A surface that mixes arginines, aromatic rings and exposed backbone poses a chemical problem: a binder must cover the nonpolar patches while replacing the hydrogen bonds that polar groups would otherwise make with water. The target here, a DUF559 domain-containing protein from Alphaproteobacteria, offers such a surface, and the binder is an antibody Fv. All structures and binding effects are computed, not measured.

The target sequence is: MGDWLKQRAKEMRHEPVLYERRLWKLLRDRRLGGLKFRRQFTIGRYIVDFICFRHRLIVEADGPQHEDRAQDAARDKWLTEQGFRVLRFPNQQIENRRDEVIATILAAAEAKVTRD

The starting antibody is: VH: QVQLVQSGAEVKKPGSSVKVSCKASGGNFSESYFSWVRQAPGQGLEWMGWILVVVDLKNYAQKFQGRVIITADESSNTAYMELNSLKSEDTAVYYCAKKIRGRDSSGGDRVYNIPGIWGQGTMVTVSS VL: DIVLTQTPLSLPVSLGDQASISCRSSQSVVGYRGNPSLHWYLQKPGQSPKLLIYKISNRASGVPDRFSGSGSGTDFTLKISRVEAEDLGVYFCSQMTGSNEITFGAGTKLELK

The predicted pose of the binder on its target:
Amino acid sequence: MGDWLKQRAKEMRHEPVLYERRLWKLLRDRRLGGLKFRRQFTIGRYIVDFICFRHRLIVEADGPQHEDRAQDAARDKWLTEQGFRVLRFPNQQIENRRDEVIATILAAAEAKVTRD
Amino acid sequence: QVQLVQSGAEVKKPGSSVKVSCKASGGNFSESYFSWVRQAPGQGLEWMGWILVVVDLKNYAQKFQGRVIITADESSNTAYMELNSLKSEDTAVYYCAKKIRGRDSSGGDRVYNIPGIWGQGTMVTVSS
Amino acid sequence: DIVLTQTPLSLPVSLGDQASISCRSSQSVVGYRGNPSLHWYLQKPGQSPKLLIYKISNRASGVPDRFSGSGSGTDFTLKISRVEAEDLGVYFCSQMTGSNEITFGAGTKLELK
Repeated sequence: MGDWLKQRAKEMRHEPVLYERRLWKLLRDRRLGGLKFRRQFTIGRYIVDFICFRHRLIVEADGPQHEDRAQDAARDKWLTEQGFRVLRFPNQQIENRRDEVIATILAAAEAKVTRD
Repeated sequence: QVQLVQSGAEVKKPGSSVKVSCKASGGNFSESYFSWVRQAPGQGLEWMGWILVVVDLKNYAQKFQGRVIITADESSNTAYMELNSLKSEDTAVYYCAKKIRGRDSSGGDRVYNIPGIWGQGTMVTVSS
Repeated sequence: DIVLTQTPLSLPVSLGDQASISCRSSQSVVGYRGNPSLHWYLQKPGQSPKLLIYKISNRASGVPDRFSGSGSGTDFTLKISRVEAEDLGVYFCSQMTGSNEITFGAGTKLELK
């Protein structure tokens, strides 16, 4: 593998962290509608990017989705069975349509007022 | 500085139930996992179940499904484990354990569902 | 179900020795998104278990750096670079990979010769 290909492979391995960090800048410190999110929380055997317990709301950056769809589908099914809503945003939406991301999260928090 | 203090030893008859308490001081009780693990005399560790308190999310080991009830009371910072239909093979020390907290590679706080801080144990003896 | 097999079951040592304890899983230990779920505990005589190493190689708070964990796939090792009297007891490996259940190995007793 040439030097350019080695550098490219390294950059691709770090892309998911970049979009997660961009989402965190929106969510941290109750910045989004006063919602309290925890980052990289372990729920059961799964790790989620961001979780708001009050609204049972999970928010994820969906960067490397194609690499492990089966695990994500099983995880989301289990989380849904436990009463959580999983919102997943493509990297391009996080990068280019930030207002849509914000609106979706806030609407989900407002809609989920009662237990499952 | 988290401490877990468990209720005292109990002697029970077969067919009865036991409820062991685990009072936590320090830390965030609500956003914590509590696991129950038992150890029969001279034997290894056997996980029974965990609870994530804030959302009342529970998972039980298949061996104990239907016999174990794990609960928590946020007003008293106390987790509970109830084991029903006791048998002599349920004679064991019962431990509660609280999850650990660490940091990920990006510097954020992370809560792991890993038994990290353990109570002193509660001996339950089941004999006729 | 994943079975954890520890070897040896008993490890006699002299103080100052290097000790090595093995944990082998019946299947590749693959957590969600590749996160390892293999952990190590020490239970000293008459005491509760104490977490030593989590996620293969991370030392828990207050654990001396003479303890190290390593491994991948199905083979994992706990090493003590220089055994001290306070290290004696039973070591357990543990995992949560499949069904959200925690399992433990049978234990390895570290004891004086």

Residues are numbered sequentially along each chain, rather than by an antibody convention. Antibody residues are labelled heavy-chain or light-chain. At the start, the heavy chain lies across the target's strand residues Q40 to I43 and reaches F53, while the light chain meets the target's R45, Y46 and the helical stretch from Q71 to W78. Each design is made from the best design so far and compared with it.

The first design carries heavy-chain D109Y and is predicted to perform on a par with the starting antibody. In CDR-H3, the aspartate only grazes the target's R39, and the tyrosine finds no lasting partner. Trading a charge for a ring seems to matter little so far out on the rim, and the mutation is not kept.

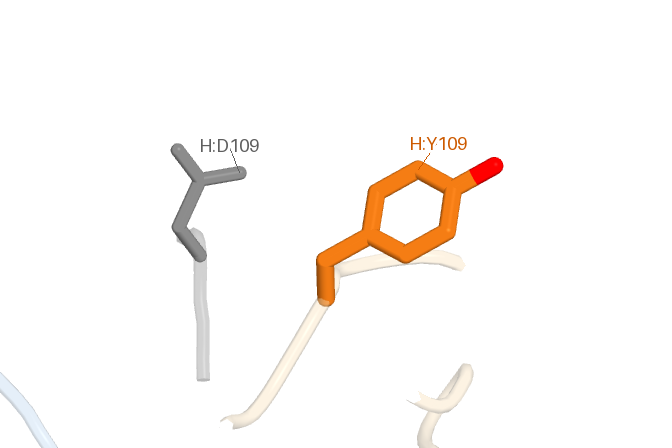
Heavy-chain D109Y, with the old side chain gray and the new one orange; target residues, blue in these close-ups, are too distant to appear here. In every panel, a dashed line is a polar contact in that particular model; a bond that most other predictions lack is treated as absent in the text.

Carrying heavy-chain W50L, R110T and V111Q, the modelled complex appears less stable than the starting one. Heavy-chain W50, in CDR-H2, rests against the target's G44, which the smaller leucine no longer does. In CDR-H3, threonine gives up the arginine's hydrogen bond to target Q40 and its packing against Q40 and I47. Glutamine keeps a backbone hydrogen bond to target T42, but loses the valine's backbone-to-backbone pairing there and its contact with F41. Any of these losses could contribute, and all three mutations are dropped.

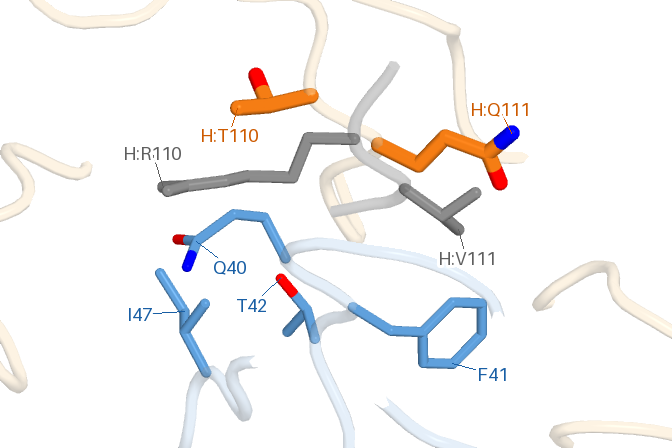
Heavy-chain V111Q and R110T beside target Q40, F41, T42 and I47.

Introducing light-chain N100R greatly decreases the predicted affinity. The asparagine, in CDR-L3, nestles against the target's G44, R45 and W78 and hydrogen-bonds to the backbone of R45. Arginine holds none of these contacts, and light-chain M96 also loses touch with target R45. A positive charge is probably unwelcome beside that arginine, so the starting antibody remains the best design so far.

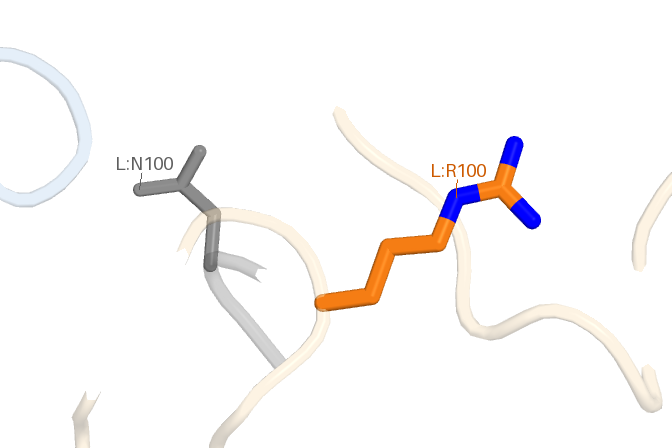
Light-chain N100R, with the old binder laid onto the new pose and no target residue near enough to draw.

The predicted grip of the light-chain G98P variant tightens. Glycine at this CDR-L3 position only brushes the target's R45, and proline brushes R45 and Y46. A few contacts elsewhere are even lost, so the contacts do not explain the gain. Glycine allows unusual backbone freedom, and replacing it may help the loop hold a suitable shape. G98P is carried forward.

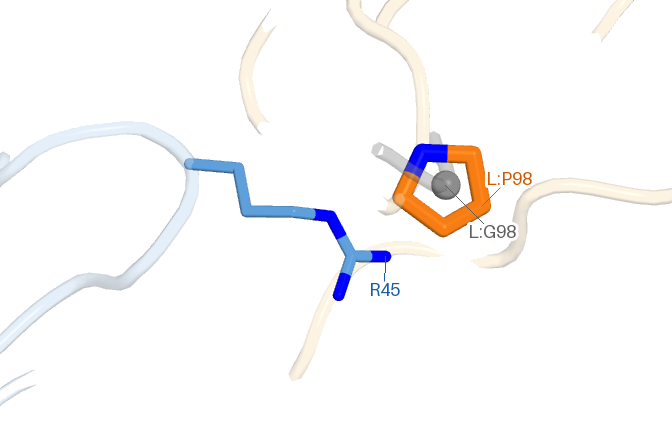
Light-chain G98P near target R45.

With heavy-chain Y33W and V111M and light-chain Y32L, affinity is estimated to be lower than that of the best design so far. Heavy-chain Y33, in CDR-H1, hydrogen-bonds to the backbone of the target's T42 and G44, whereas tryptophan makes no stable contact. Methionine retains a backbone hydrogen bond to target T42 but loses the valine's packing against F41. In CDR-L1, the tyrosine lies against target Q71, D72 and R75 and hydrogen-bonds to D72; leucine has only a backbone hydrogen bond to Q71. New heavy-chain contacts with target I43 and G44 apparently fail to compensate. The cost cannot be assigned to one mutation, and none is kept.

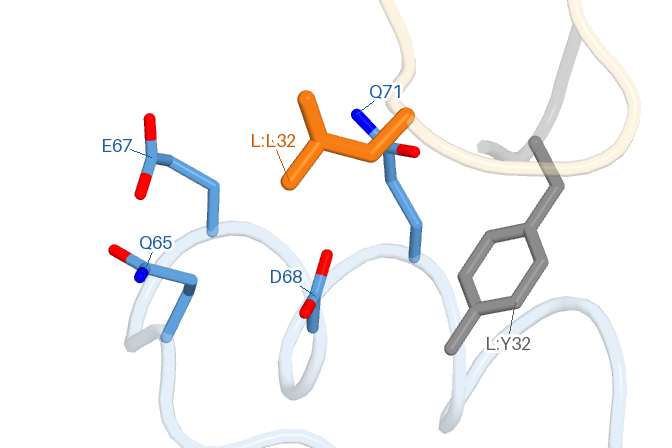
Light-chain Y32L with target Q65, E67, D68 and Q71, the old binder laid onto the new pose.

With heavy-chain D109Y and R110V and light-chain N100Y introduced, the predicted affinity rises. Light-chain Y100 gives up the asparagine's hydrogen bond to the backbone of target R45, but spreads across G44, R45, Y46 and W78 and hydrogen-bonds to Y46. A neutral ring plausibly suits this cluster of aromatic and arginine side chains where a positive charge did not.

Heavy-chain V110 loses the arginine's hydrogen bond but still packs against target Q40 and I47, while heavy-chain Y109 merely skims Q40. Nearby, heavy-chain V111 gains backbone pairing with target Q40, heavy-chain Y112 meets I47, and heavy-chain N113 hydrogen-bonds to the backbone of G44. D109Y did little alone, which points toward the other two mutations without separating them. All three are carried forward.

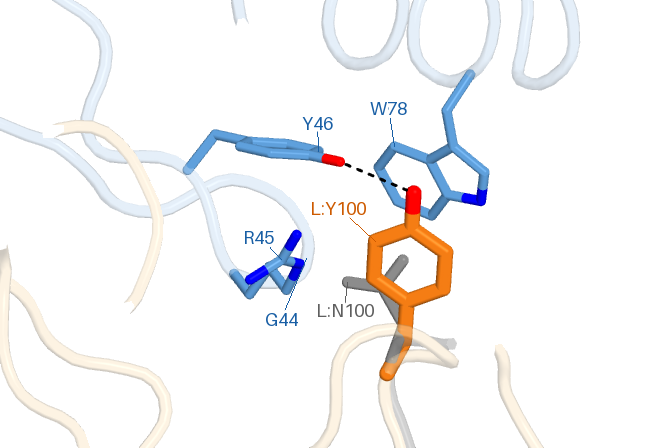
Light-chain N100Y among target G44, R45, Y46 and W78.

The light-chain P98E form is predicted to perform about as well as the best design so far. Glutamate packs against the target's R45, which proline only grazes, but no salt bridge appears. The proline ring is therefore not uniquely suitable, and the earlier gain may have come from removing glycine. Proline stays.

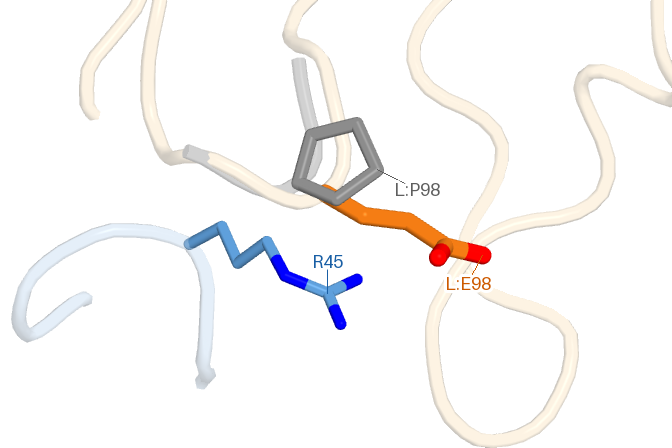
Light-chain P98E near target R45.

Carrying light-chain G31T, the modelled complex appears as stable as the best design so far. This CDR-L1 glycine lightly touches the target's R45 and Q71, and threonine skims only Q71. Neighbouring light-chain R33 gains salt bridges to target D49 and E60, but comes close to the like charge of R75 and loses its backbone hydrogen bond to Q71. These changes may offset one another, and the mutation is not kept.

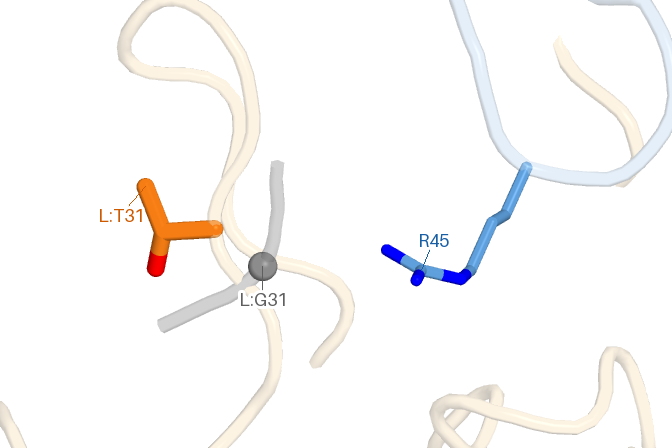
Light-chain G31T near target R45.

Introducing light-chain M96K sharply decreases the predicted affinity. The CDR-L3 methionine packs against the target's R45, but with lysine the complex cannot be modelled reliably, so the new contacts are unknown. Both side chains are long and flexible, which suggests that the trouble is the positive charge, again placed beside R45. Methionine is retained.

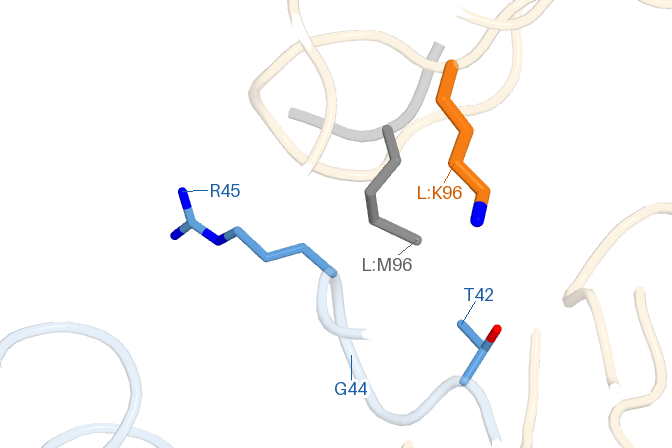
Light-chain M96K with target T42, G44 and R45.

The predicted grip of the heavy-chain Y109N variant neither tightens nor loosens. Both side chains make only glancing contact with the target's Q40. Aspartate, tyrosine and asparagine all seem acceptable here, as expected of a peripheral position. Tyrosine stays.

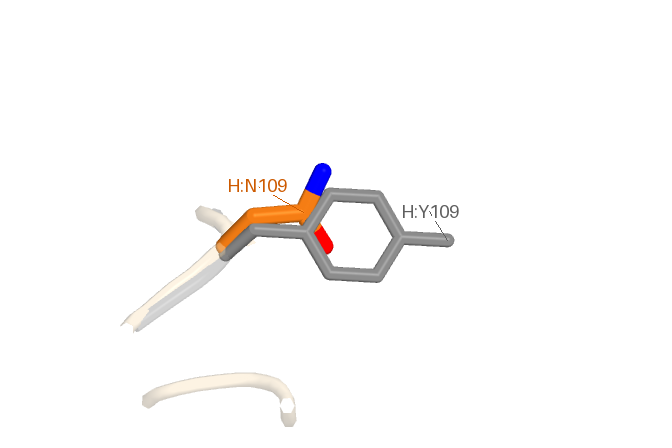
Heavy-chain Y109N, with no target residue near enough to draw.

The heavy-chain L52S variant's affinity is estimated to be far lower than that of the best design so far. In CDR-H2, leucine lies against the target's F41, and the serine variant yields no trustworthy bound arrangement. A small polar side chain would probably leave that ring poorly covered, forfeiting the benefit of burying nonpolar surface. Leucine is retained.

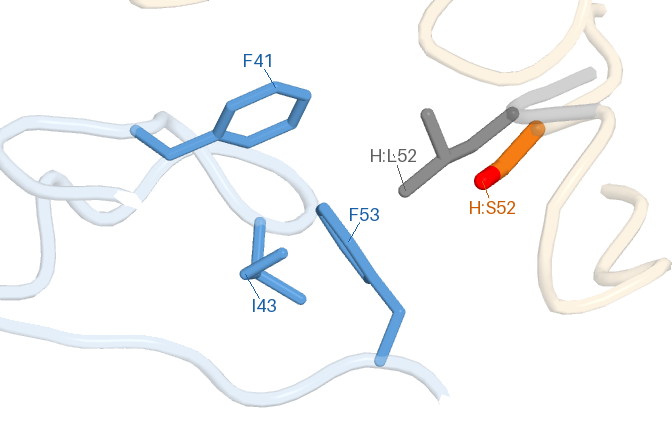
Heavy-chain L52S with target F41, I43 and F53, the variant laid onto the earlier design's pose.

With heavy-chain N113S introduced, the predicted affinity falls steeply. Serine hydrogen-bonds to the backbone of the target's G44 just as asparagine does, so the local contact does not explain the result. However, heavy-chain V111 loses its backbone pairing with target Q40, heavy-chain Y112 leaves I47, and heavy-chain E31 leaves F41. Asparagine may help position CDR-H3 in a way the shorter serine cannot, and it stays.

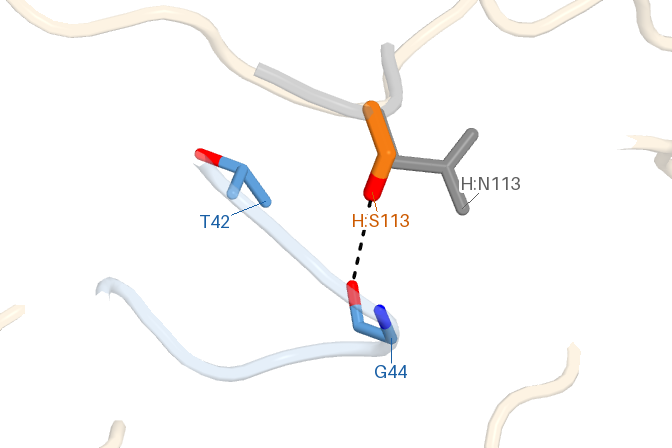
Heavy-chain N113S beside target T42 and G44.

The heavy-chain Y33F form is predicted to perform far worse than the best design so far. Tyrosine packs against the target's T42 and hydrogen-bonds to the backbone of T42 and G44, while phenylalanine gives no dependable model of the complex. Only the hydroxyl has been removed, so it probably anchors the ring to that backbone. This also fits the contacts lost with tryptophan. Tyrosine is retained.

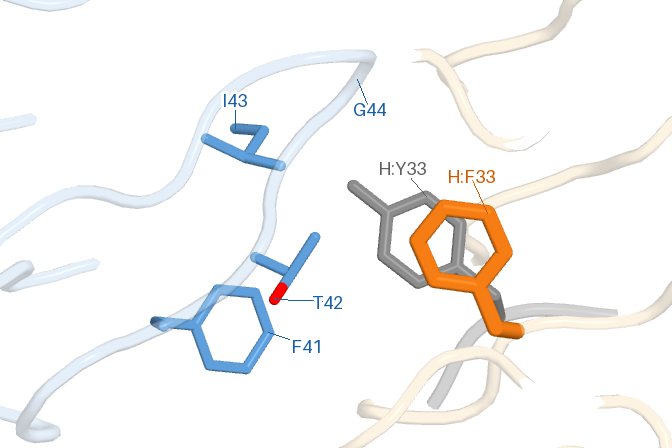
Heavy-chain Y33F with target F41, T42, I43 and G44.

Carrying heavy-chain E31Q and V54I and light-chain Y32S, the modelled complex appears much less stable than the best design so far. Heavy-chain E31, in CDR-H1, forms a salt bridge with the target's R38, which neutral glutamine cannot reproduce. Heavy-chain V54, in CDR-H2, packs against target F53, where isoleucine would add bulk. Light-chain Y32 covers target Y46, Q71 and R75 and hydrogen-bonds to D72, a span too great for serine. No reliable structure emerges, and the effects cannot be separated. All three mutations are dropped.

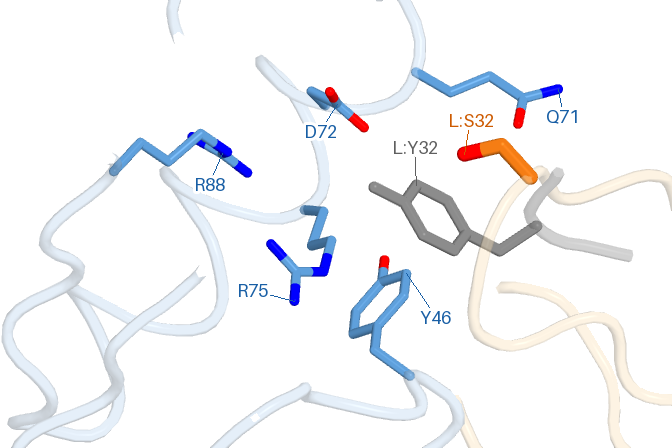
Light-chain Y32S with target Y46, Q71, D72, R75 and R88, the variant laid onto the earlier design's pose.

The best design overall combines light-chain G98P and N100Y with heavy-chain D109Y and R110V. It is predicted to bind far better than the starting antibody, through an interface modelled with confidence.

Its sequence is: VH: QVQLVQSGAEVKKPGSSVKVSCKASGGNFSESYFSWVRQAPGQGLEWMGWILVVVDLKNYAQKFQGRVIITADESSNTAYMELNSLKSEDTAVYYCAKKIRGRDSSGGYVVYNIPGIWGQGTMVTVSS VL: DIVLTQTPLSLPVSLGDQASISCRSSQSVVGYRGNPSLHWYLQKPGQSPKLLIYKISNRASGVPDRFSGSGSGTDFTLKISRVEAEDLGVYFCSQMTPSYEITFGAGTKLELK

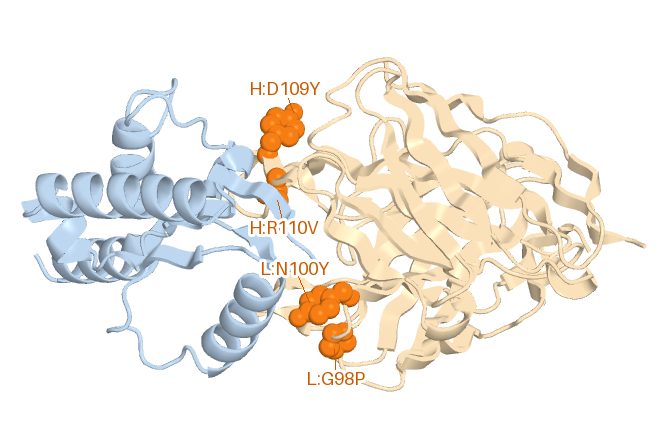
The whole final complex, with the target pale blue, the binder pale orange and the side chains that differ from the start as orange spheres.

The predictions favor a binder that satisfies the target's exposed backbone from Q40 to G44 and covers the nonpolar side chains around it. The clearest preferences are for a hydroxyl-bearing tyrosine at heavy-chain 33, a nonpolar leucine at heavy-chain 52, asparagine at heavy-chain 113, and uncharged side chains at light-chain 96 and 100, where the best design has methionine and tyrosine. Light-chain 98 does better with proline or glutamate than with glycine, while heavy-chain 109 and light-chain 31 tolerate the changes tried.

Less certainly, since these positions changed only in groups, the predictions favor acidic heavy-chain E31 facing target R38, aromatic heavy-chain W50 over G44, nonpolar heavy-chain V54, V110 and V111 against F53, I47 and F41, and light-chain Y32 reaching D72. They disfavor adding positive charge beside target R45, uncovering F41, and making seemingly conservative swaps in the side chains that hydrogen-bond to the target's backbone at T42 and G44.